# Reading an antibody interface with translation initiation factor IF-1

The target is IF-1 from Candidatus Nasuia deltocephalinicola: MYNKSDIINKKKGLKTSEAKVIECLPGNIYKVLLKNNKNPITGYLSGNMVRNYIKLIKDDIVIVEFSLLDSNRCRIVFRK

The starting binder is an antibody Fv: VH: QVQLQESGPGLVKPSETLSLTCTVSGFKINSYSLHWVRQAPGKGLEWLGVILSNGKKHYNTPFTSRLTISVDTSKNQFSLKLSSVTAADTAVYYCARSLFGSFDHWGQGTLVTVSS VL: EIVLTQSPDFQSVTPKEKVTITCRASQSVGDDLHWYQQKPDQSPKLLIKHADILQSGIPSRFSGSGSGTDFTLTINSLEAEDAATYYCQQAYTLPVTFGQGTKLEIK

Structure prediction before any mutation:
């Protein structure tokens, strides 16, 4: 159960967080670093961002979503 | 190349335990969520449960008392045990992996018949 | 538990026609709605993920649309090989659920 203080977009039923791009990988895949976390996680561009030809670079700040079925990776859904 | 393959006995007697194994290749088994889904003859798809990459398990409500899903990473296998079976458990059983909620790869399925 | 209701249950269709199958969720699933094709004696095959993203290797005559509770799978210019049963599926909440299926046959 999500805590209101921990949820940016509660109506999607998914926890979101801010992260920084630290490495760009082939296939619209990126290594991202969450705030207060020293271990990068693998982020995949959302379909919407791919359709809009979004390409990220190192140090971009992004919003990521987590799914309850995907504990070791996230979707990148927005570039700030 | 990603592959999943179900194996196990095709015939199980009522009241016994149905036991299946899914052998995977082409990906790290502990990097994806792994599911069992079944389909009774002529019927639709029924989700049974999942084991997450962190080892946490979730079972569909009707099966919580009878279903066990486990993983053996050293063998690239995960398994299904369903106890106290009846004829209603006759189905094709599929293993599958998910990525962000969709099942992108499935095994071929194996028919299990529960009969005396 | 989120119930997915497909329409129609069955449709007999002439090749080259446009086919539309709908899936309605009992509550919002955002874009967490996926479509599968299943031919007799085969496992399901992912066609569309996240409502409208075509899976790699799937012909462009297949498309998806919708969000929230109402979703549509469209086959533009049906081919004989498209005779199959089609399922929608969500994993927005557990348990994972599937629609009851839509069977397409060729006239």
């Amino acid at each position: 159960m999500y805590n209101k203080s921990d949820i940016i977009n509660k109506k999607k039923g998914l926890k979101t967080s801010e992260a920084k791009v630290i490495e760009c990988l082939p296939g619209n895949i990126y290594k991202v670093l969450l705030k207060n976390n020293k271990n990068p996680i693998t982020g995949y561009l959302s379909g919407n961002m791919v359709r809009n030809y979004i390409k990220l670079i190192k140090d971009d700040i992004v919003i990521v979503e987590f799914s309850l079925l995907d504990s070791n990776r996230c979707r990148i859904v927005f570039r700030k | 190349q990603v592959q999943l393959q179900e194996s196990g006995p095709g015939l199980v007697k009522p009241s016994e335990t149905l036991s299946l194994t899914c052998t995977v290749s082409g990906f790290k088994i502990n990097s994806y969520s792994l599911h069992w889904v079944r389909q009774a003859p002529g019927k639709g798809l029924e989700w049974l449960g999942v084991i997450l990459s962190n080892g946490k398990k979730h079972y569909n409500t009707p099966f919580t008392s009878r279903l066990t899903i486990s993983v053996d990473t050293s063998k690239n296998q995960f398994s299904l045990k369903l106890s106290s079976v009846t004829a209603a458990d006759t189905a094709v059983y599929y293993c599958a992996r998910s990525l962000f909620g969709s099942f992108d790869h499935w095994g071929q399925g194996t028919l299990v018949t529960v009969s005396s | 538990e989120i119930v997915l209701t497909q329409s129609p249950d069955f449709q007999s269709v002439t090749p080259k026609e446009k086919v539309t199958i709908t899936c309605r969720a009992s509550q919002s699933v955002g874009d967490d709605l996926h479509w599968y094709q299943q031919k007799p004696d085969q496992s399901p095959k992912l066609l569309i993920k996240h409502a409208d993203i075509l899976q790699s290797g799937i012909p462009s005559r297949f498309s998806g649309s919708g969000s929230g509770t109402d979703f549509t799978l469209t086959i533009n210019s049906l081919e004989a090989e498209d005779a199959a049963t089609y399922y929608c599926q969500q994993a927005y909440t557990l348990p994972v659920t599937f629609g009851q299926g839509t069977k397409l046959e060729i006239k």

The site centres on a target loop carrying Leu69, Asp70 and Ser71, beside strand residues Tyr44, Arg73 and Arg75. The heavy chain covers much of this patch, while the light chain reaches target Arg75, Lys12, and the helical residues Gly47 and Arg51.

All structures and effects here are model predictions, untested by experiment. Binder residues are labelled heavy or light and numbered sequentially along each chain, without an antibody numbering scheme. Each mutant is compared with the parent sequence, meaning the best design so far.

## Around the target's Leu69 loop

What heavy p.Leu52Tyr with heavy p.Asn54Asp does to predicted binding is weaken it greatly. In the parent, these CDR-H2 residues rest against target Leu69 and Ser71, respectively. The mutant cannot be placed reliably, so crowding by the ring and an unwelcome negative charge are both only possibilities.

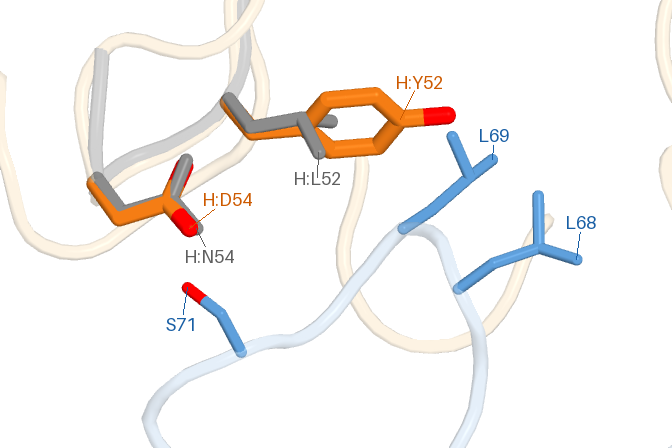
Heavy p.Leu52Tyr and p.Asn54Asp are overlaid on the parent pose near target Leu68, Leu69 and Ser71, with old side chains gray, new ones orange and target residues blue. Only one of the repeated predictions is pictured each time, with dashes for its possible hydrogen bonds; the text follows the consensus of the predictions, so the two can differ.

Summary for heavy p.Gly101Pro with light p.Asp31Glu: a large predicted setback. Heavy Gly101 grazes target Leu69 and Asp70, and light Asp31 forms a salt bridge with target Arg75. Proline could restrict CDR-H3, or the longer glutamate could misplace its charge, but no dependable structure settles the matter.

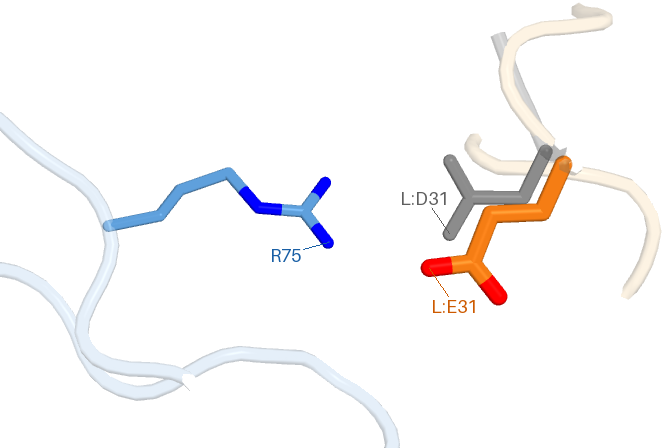
Light p.Asp31Glu is overlaid on the parent pose beside target Arg75.

From what the model says, heavy p.Tyr32Thr with heavy p.Val50Ala likely diminishes binding. Heavy Tyr32 lies against target Arg73, while heavy Val50 just reaches target Leu69. Both replacements are smaller and may give up packing, although the mutant's geometry is uncertain.

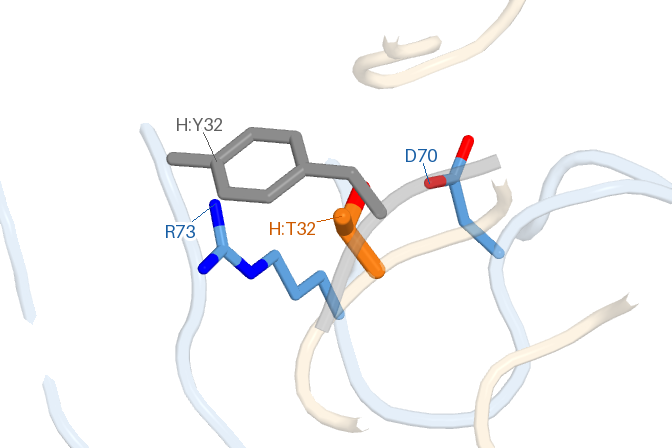
Heavy p.Tyr32Thr is shown with target Asp70 and Arg73.

What heavy p.Ser31Tyr does to modelled binding is weaken it. This CDR-H1 serine hydrogen-bonds through its backbone to target Asn72 and Arg73. The new contacts are unresolved, but a bulky ring may make that close approach harder.

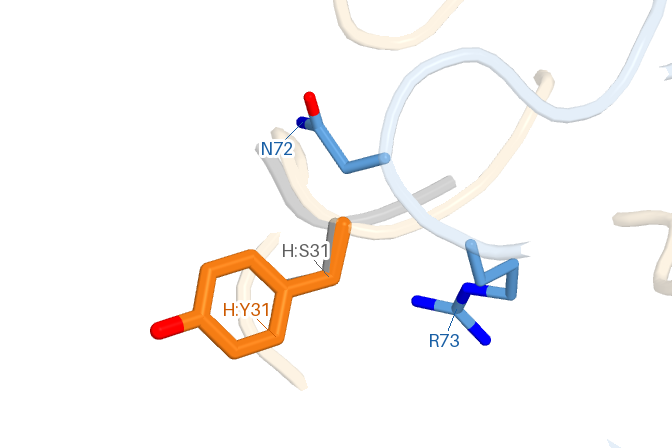
Heavy p.Ser31Tyr is shown with target Asn72 and Arg73.

Summary for heavy p.Ser33Ile: a computed setback. The serine sits against target Leu69 and hydrogen-bonds to its backbone. Isoleucine removes the hydroxyl and adds branched bulk, either of which could matter, though the model offers no trustworthy arrangement to inspect.

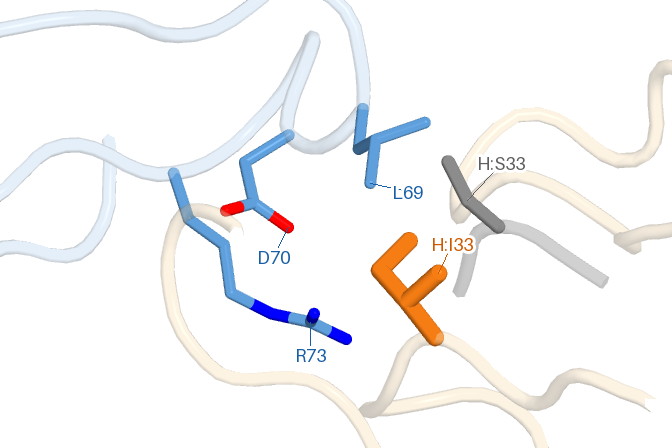
Heavy p.Ser33Ile appears with target Leu69, Asp70 and Arg73.

From what the model says, light p.Leu94Lys likely reduces binding. The CDR-L3 leucine brushes target Leu68 and Leu69. Where the lysine settles is unclear, but a charge plausibly suits these nonpolar neighbours poorly.

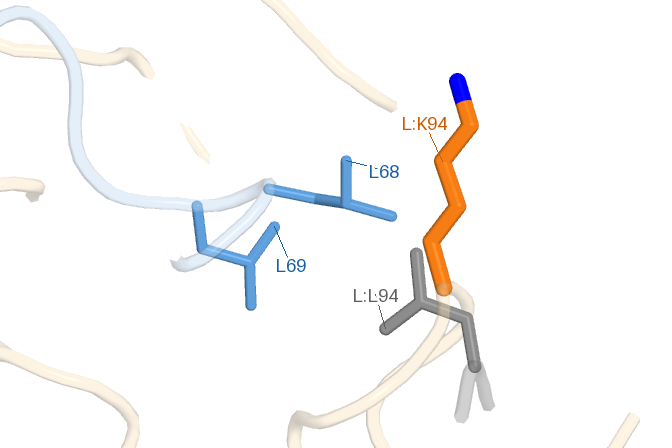
Light p.Leu94Lys appears with target Leu68 and Leu69.

## CDR-H3 and the surrounding loops

What heavy p.Ser98Arg with heavy p.Phe100Tyr does to predicted binding is weaken it sharply. Heavy Ser98 skims target Leu69 and Asp70. Heavy Phe100 nestles against target Tyr44, Asp70, Arg73, Cys74 and Arg75, with its backbone hydrogen-bonded to Asp70. Both substitutions add bulk, suggesting crowding, but there is no reliable complex to confirm it.

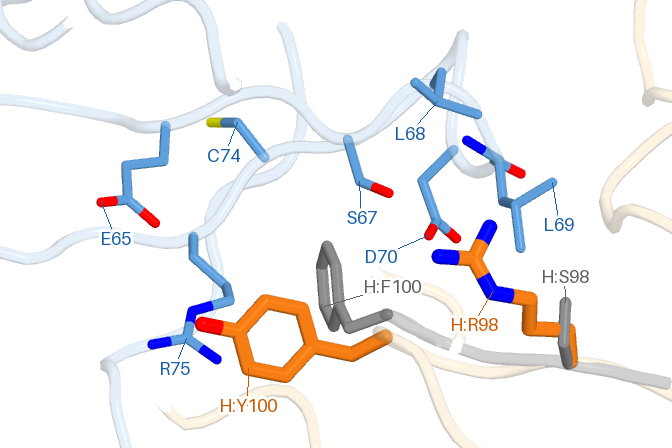
Heavy p.Ser98Arg and p.Phe100Tyr are overlaid on the parent pose near target Glu65, Leu69, Asp70 and Arg75.

Summary for heavy p.Ser33Phe with heavy p.Phe100Asp: a major setback in the model, with no settled binding geometry. The first replaces the hydroxyl that bonds to target Leu69 with a large ring. The second trades broad nonpolar packing for a negative charge near target Asp70. Either could be costly.

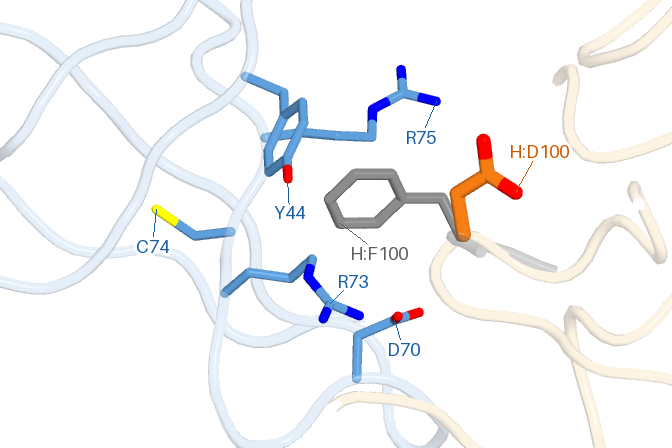
Heavy p.Phe100Asp is overlaid on the parent pose among target Tyr44, Asp70, Arg73, Cys74 and Arg75.

From what the model says, light p.Leu94Ala likely diminishes binding. Its placement is uncertain, but alanine may be too short to reach target Leu68 and Leu69. Since lysine also fares worse, this position seems to need both reach and nonpolar character.

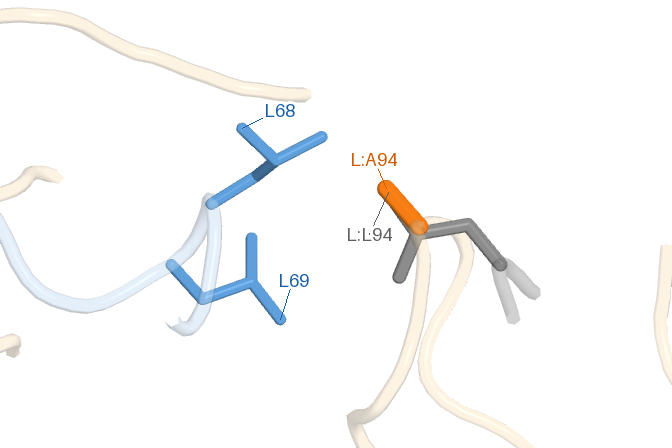
Light p.Leu94Ala is shown with target Leu68 and Leu69.

What heavy p.Ser31Glu does to expected binding is leave it about as is. The backbone hydrogen bond to target Arg73 persists, while the one to target Asn72 disappears at little apparent net cost. The parent sequence keeps its serine.

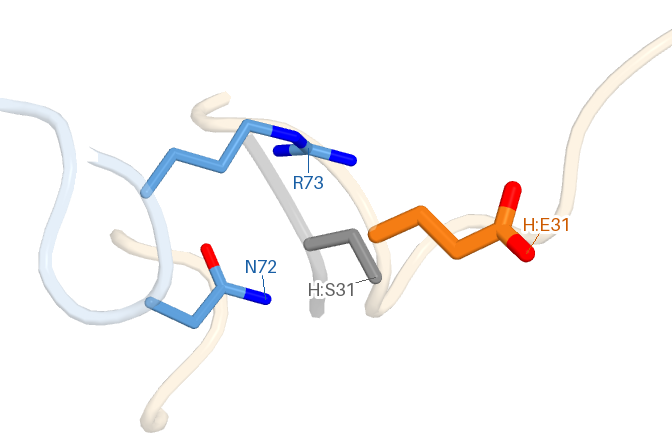
Heavy p.Ser31Glu is shown with target Asn72 and Arg73.

Summary for heavy p.Ser31Gln: a neutral change in the prediction, and one that is not carried forward. The backbone still bonds to target Asn72 and Arg73. A contact made by the main chain may explain why flexible polar side chains are tolerated here, even though tyrosine's ring is disfavored.

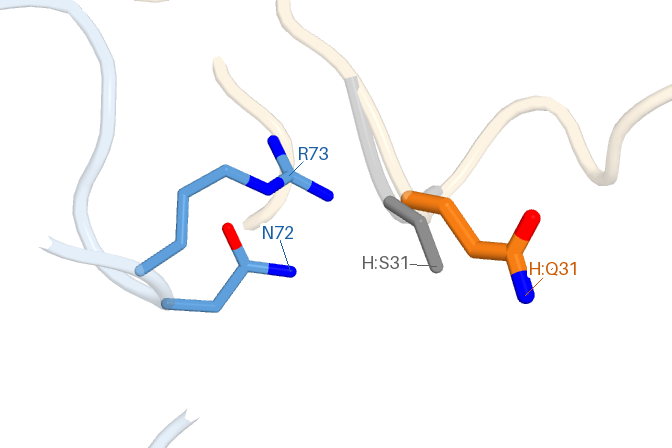
Heavy p.Ser31Gln appears with target Asn72 and Arg73.

From what the model says, heavy p.Leu52Gln with heavy p.Phe100Asn likely diminishes binding greatly. Polar amides replace the hydrophobic groups that meet target Leu69 and the patch around target Tyr44. Lost nonpolar packing is a reasonable inference, though the mutant has no dependable pose.

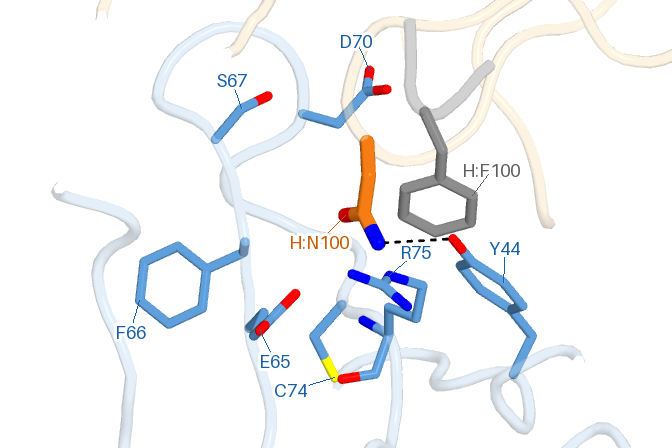
Heavy p.Phe100Asn appears with target residues including Tyr44, Asp70, Cys74 and Arg75.

What heavy p.Phe100Leu does to predicted binding is strengthen it greatly. Leucine touches the same target residues as phenylalanine and keeps the backbone bond to target Asp70. Elsewhere, heavy Ser53 loses its hydrogen bond to target Ser71. These contacts do not explain the gain, though a smaller aliphatic group may fit more comfortably. This mutant becomes the parent sequence.

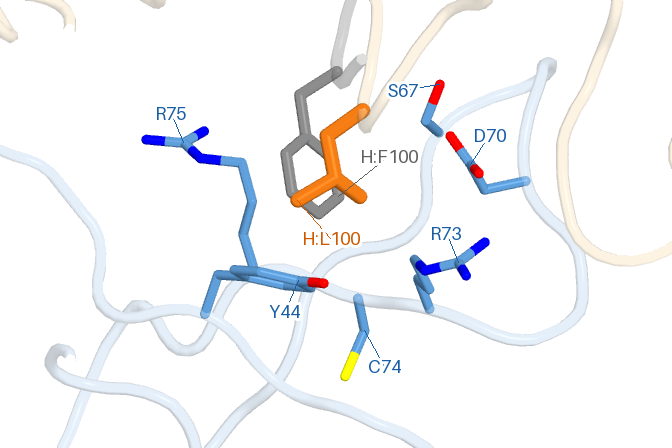
Heavy p.Phe100Leu is shown among target Tyr44, Ser67, Asp70, Arg73, Cys74 and Arg75.

## From target Gly47 to the Leu69 loop

Summary for light p.Ile53Asp: a predicted improvement, which is carried forward. The CDR-L2 isoleucine simply rests on target Gly47. Aspartate keeps that contact, hydrogen-bonds to the glycine's backbone and forms a salt bridge with target Arg75. These added polar interactions probably account for the gain.

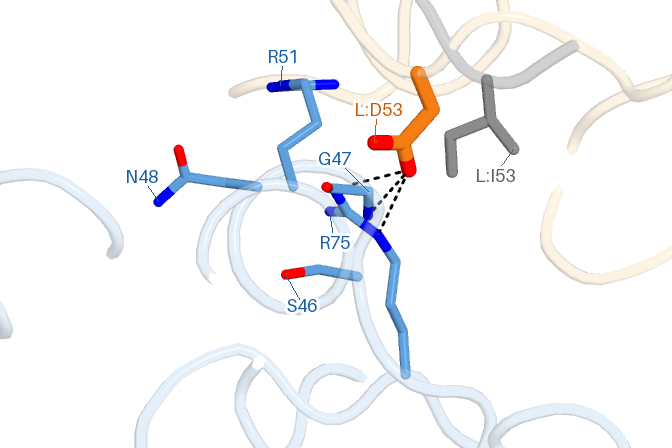
Light p.Ile53Asp is shown with target Ser46, Gly47, Asn48, Arg51 and Arg75.

From what the model says, heavy p.Ser53Asp with light p.Asp53Tyr likely enhances binding. Heavy Ser53 scarcely reaches target Ser71, whereas aspartate hydrogen-bonds to its side chain and backbone. It also packs against target Ser71 and Asp70, despite sharing the latter's charge. Light Tyr53 gives up the salt bridge and hydrogen bond but lies across target Ser46 and Gly47. Neither substitution can be credited alone, and both enter the parent sequence.

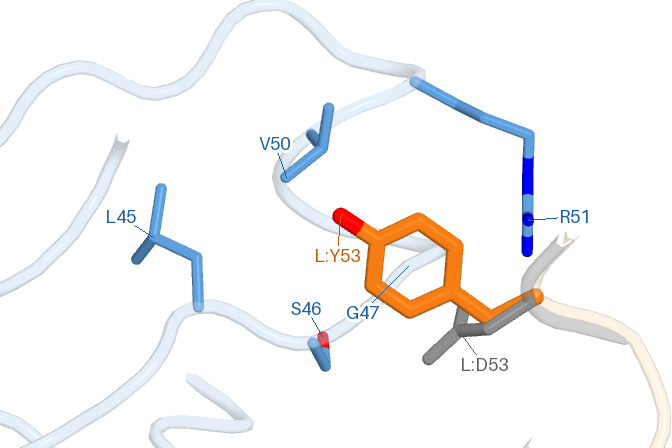
Light p.Asp53Tyr is shown near target Ser46, Gly47 and Arg51, with the old binder overlaid on the new pose.

What heavy p.Asp53Ser with heavy p.Leu99Phe does to computed binding is weaken it. Serine retains a hydrogen bond to target Ser71 but loses aspartate's packing and its bond to the target backbone. Heavy Phe99 touches target Arg73 as well as the Tyr44 that leucine already meets. The lost contacts may outweigh this addition, or the ring may itself fit poorly.

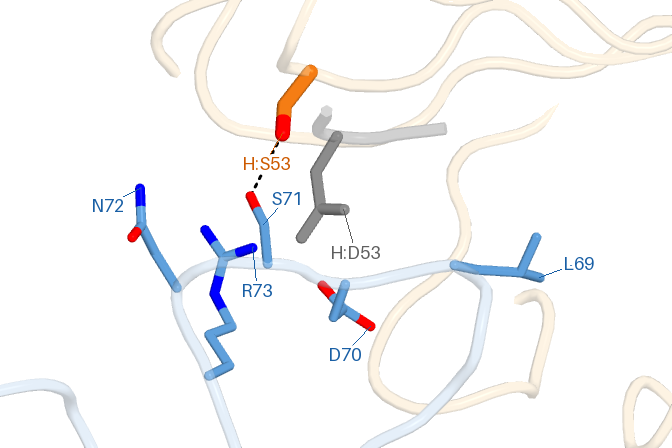
Heavy p.Asp53Ser appears with target Leu69, Asp70, Ser71, Asn72 and Arg73.

Summary for heavy p.Ser98Tyr with light p.Val96Tyr: a large predicted setback. Both original residues only graze target Leu69. Heavy Tyr98 hydrogen-bonds to target Ser67 and presses on Leu69 and Asp70, while light Tyr96 meets target Leu68 and Leu69. Heavy Val50 and light Leu94 also gain packing on target Leu69, yet heavy Ser33 loses its hydrogen bond to that residue and heavy His35 loses its packing there. The rings seem to displace the target loop, so added contact need not mean a better fit.

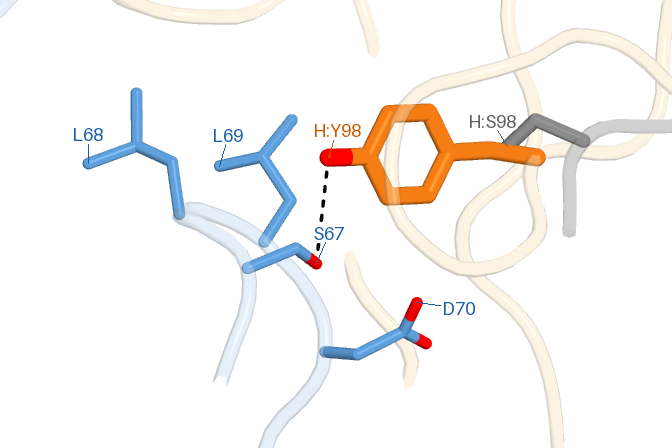
Heavy p.Ser98Tyr appears with target Ser67, Leu68, Leu69 and Asp70.

## The interface as a whole

The best design carries heavy p.Ser53Asp, heavy p.Phe100Leu and light p.Ile53Tyr, and is predicted to bind far better than the start.

Its sequence is: VH: QVQLQESGPGLVKPSETLSLTCTVSGFKINSYSLHWVRQAPGKGLEWLGVILDNGKKHYNTPFTSRLTISVDTSKNQFSLKLSSVTAADTAVYYCARSLLGSFDHWGQGTLVTVSS VL: EIVLTQSPDFQSVTPKEKVTITCRASQSVGDDLHWYQQKPDQSPKLLIKHADYLQSGIPSRFSGSGSGTDFTLTINSLEAEDAATYYCQQAYTLPVTFGQGTKLEIK

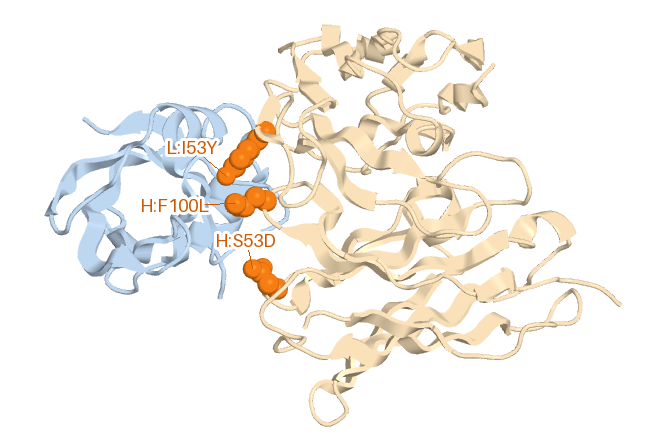
The final complex shows the target in pale blue and the binder in pale orange, with side chains that differ from the start as orange spheres.

The predictions most clearly favor leucine over phenylalanine at heavy 100, against target Tyr44, Asp70 and the Arg73 to Arg75 stretch. Around target Leu68 and Leu69, they favor a small hydrogen-bonding serine at heavy 33 and a nonpolar leucine at light 94, with heavy His35 and Leu52 completing the packing. Heavy 31 holds target Arg73 through its backbone and accepts serine, glutamate or glutamine.

On the flanks, the favored pair is heavy Asp53, bonding to target Ser71, and light Tyr53, covering target Ser46 and Gly47. Aspartate also outperforms isoleucine at light 53. The acidic light Asp31 and Asp52 supply salt bridges to target Arg75 and Arg51, respectively.

The predictions disfavor tyrosine at heavy 31, isoleucine at heavy 33, and lysine or alanine at light 94. They also argue against polar replacements at heavy 100 and added bulk around target Leu69, although that evidence comes mostly from paired substitutions.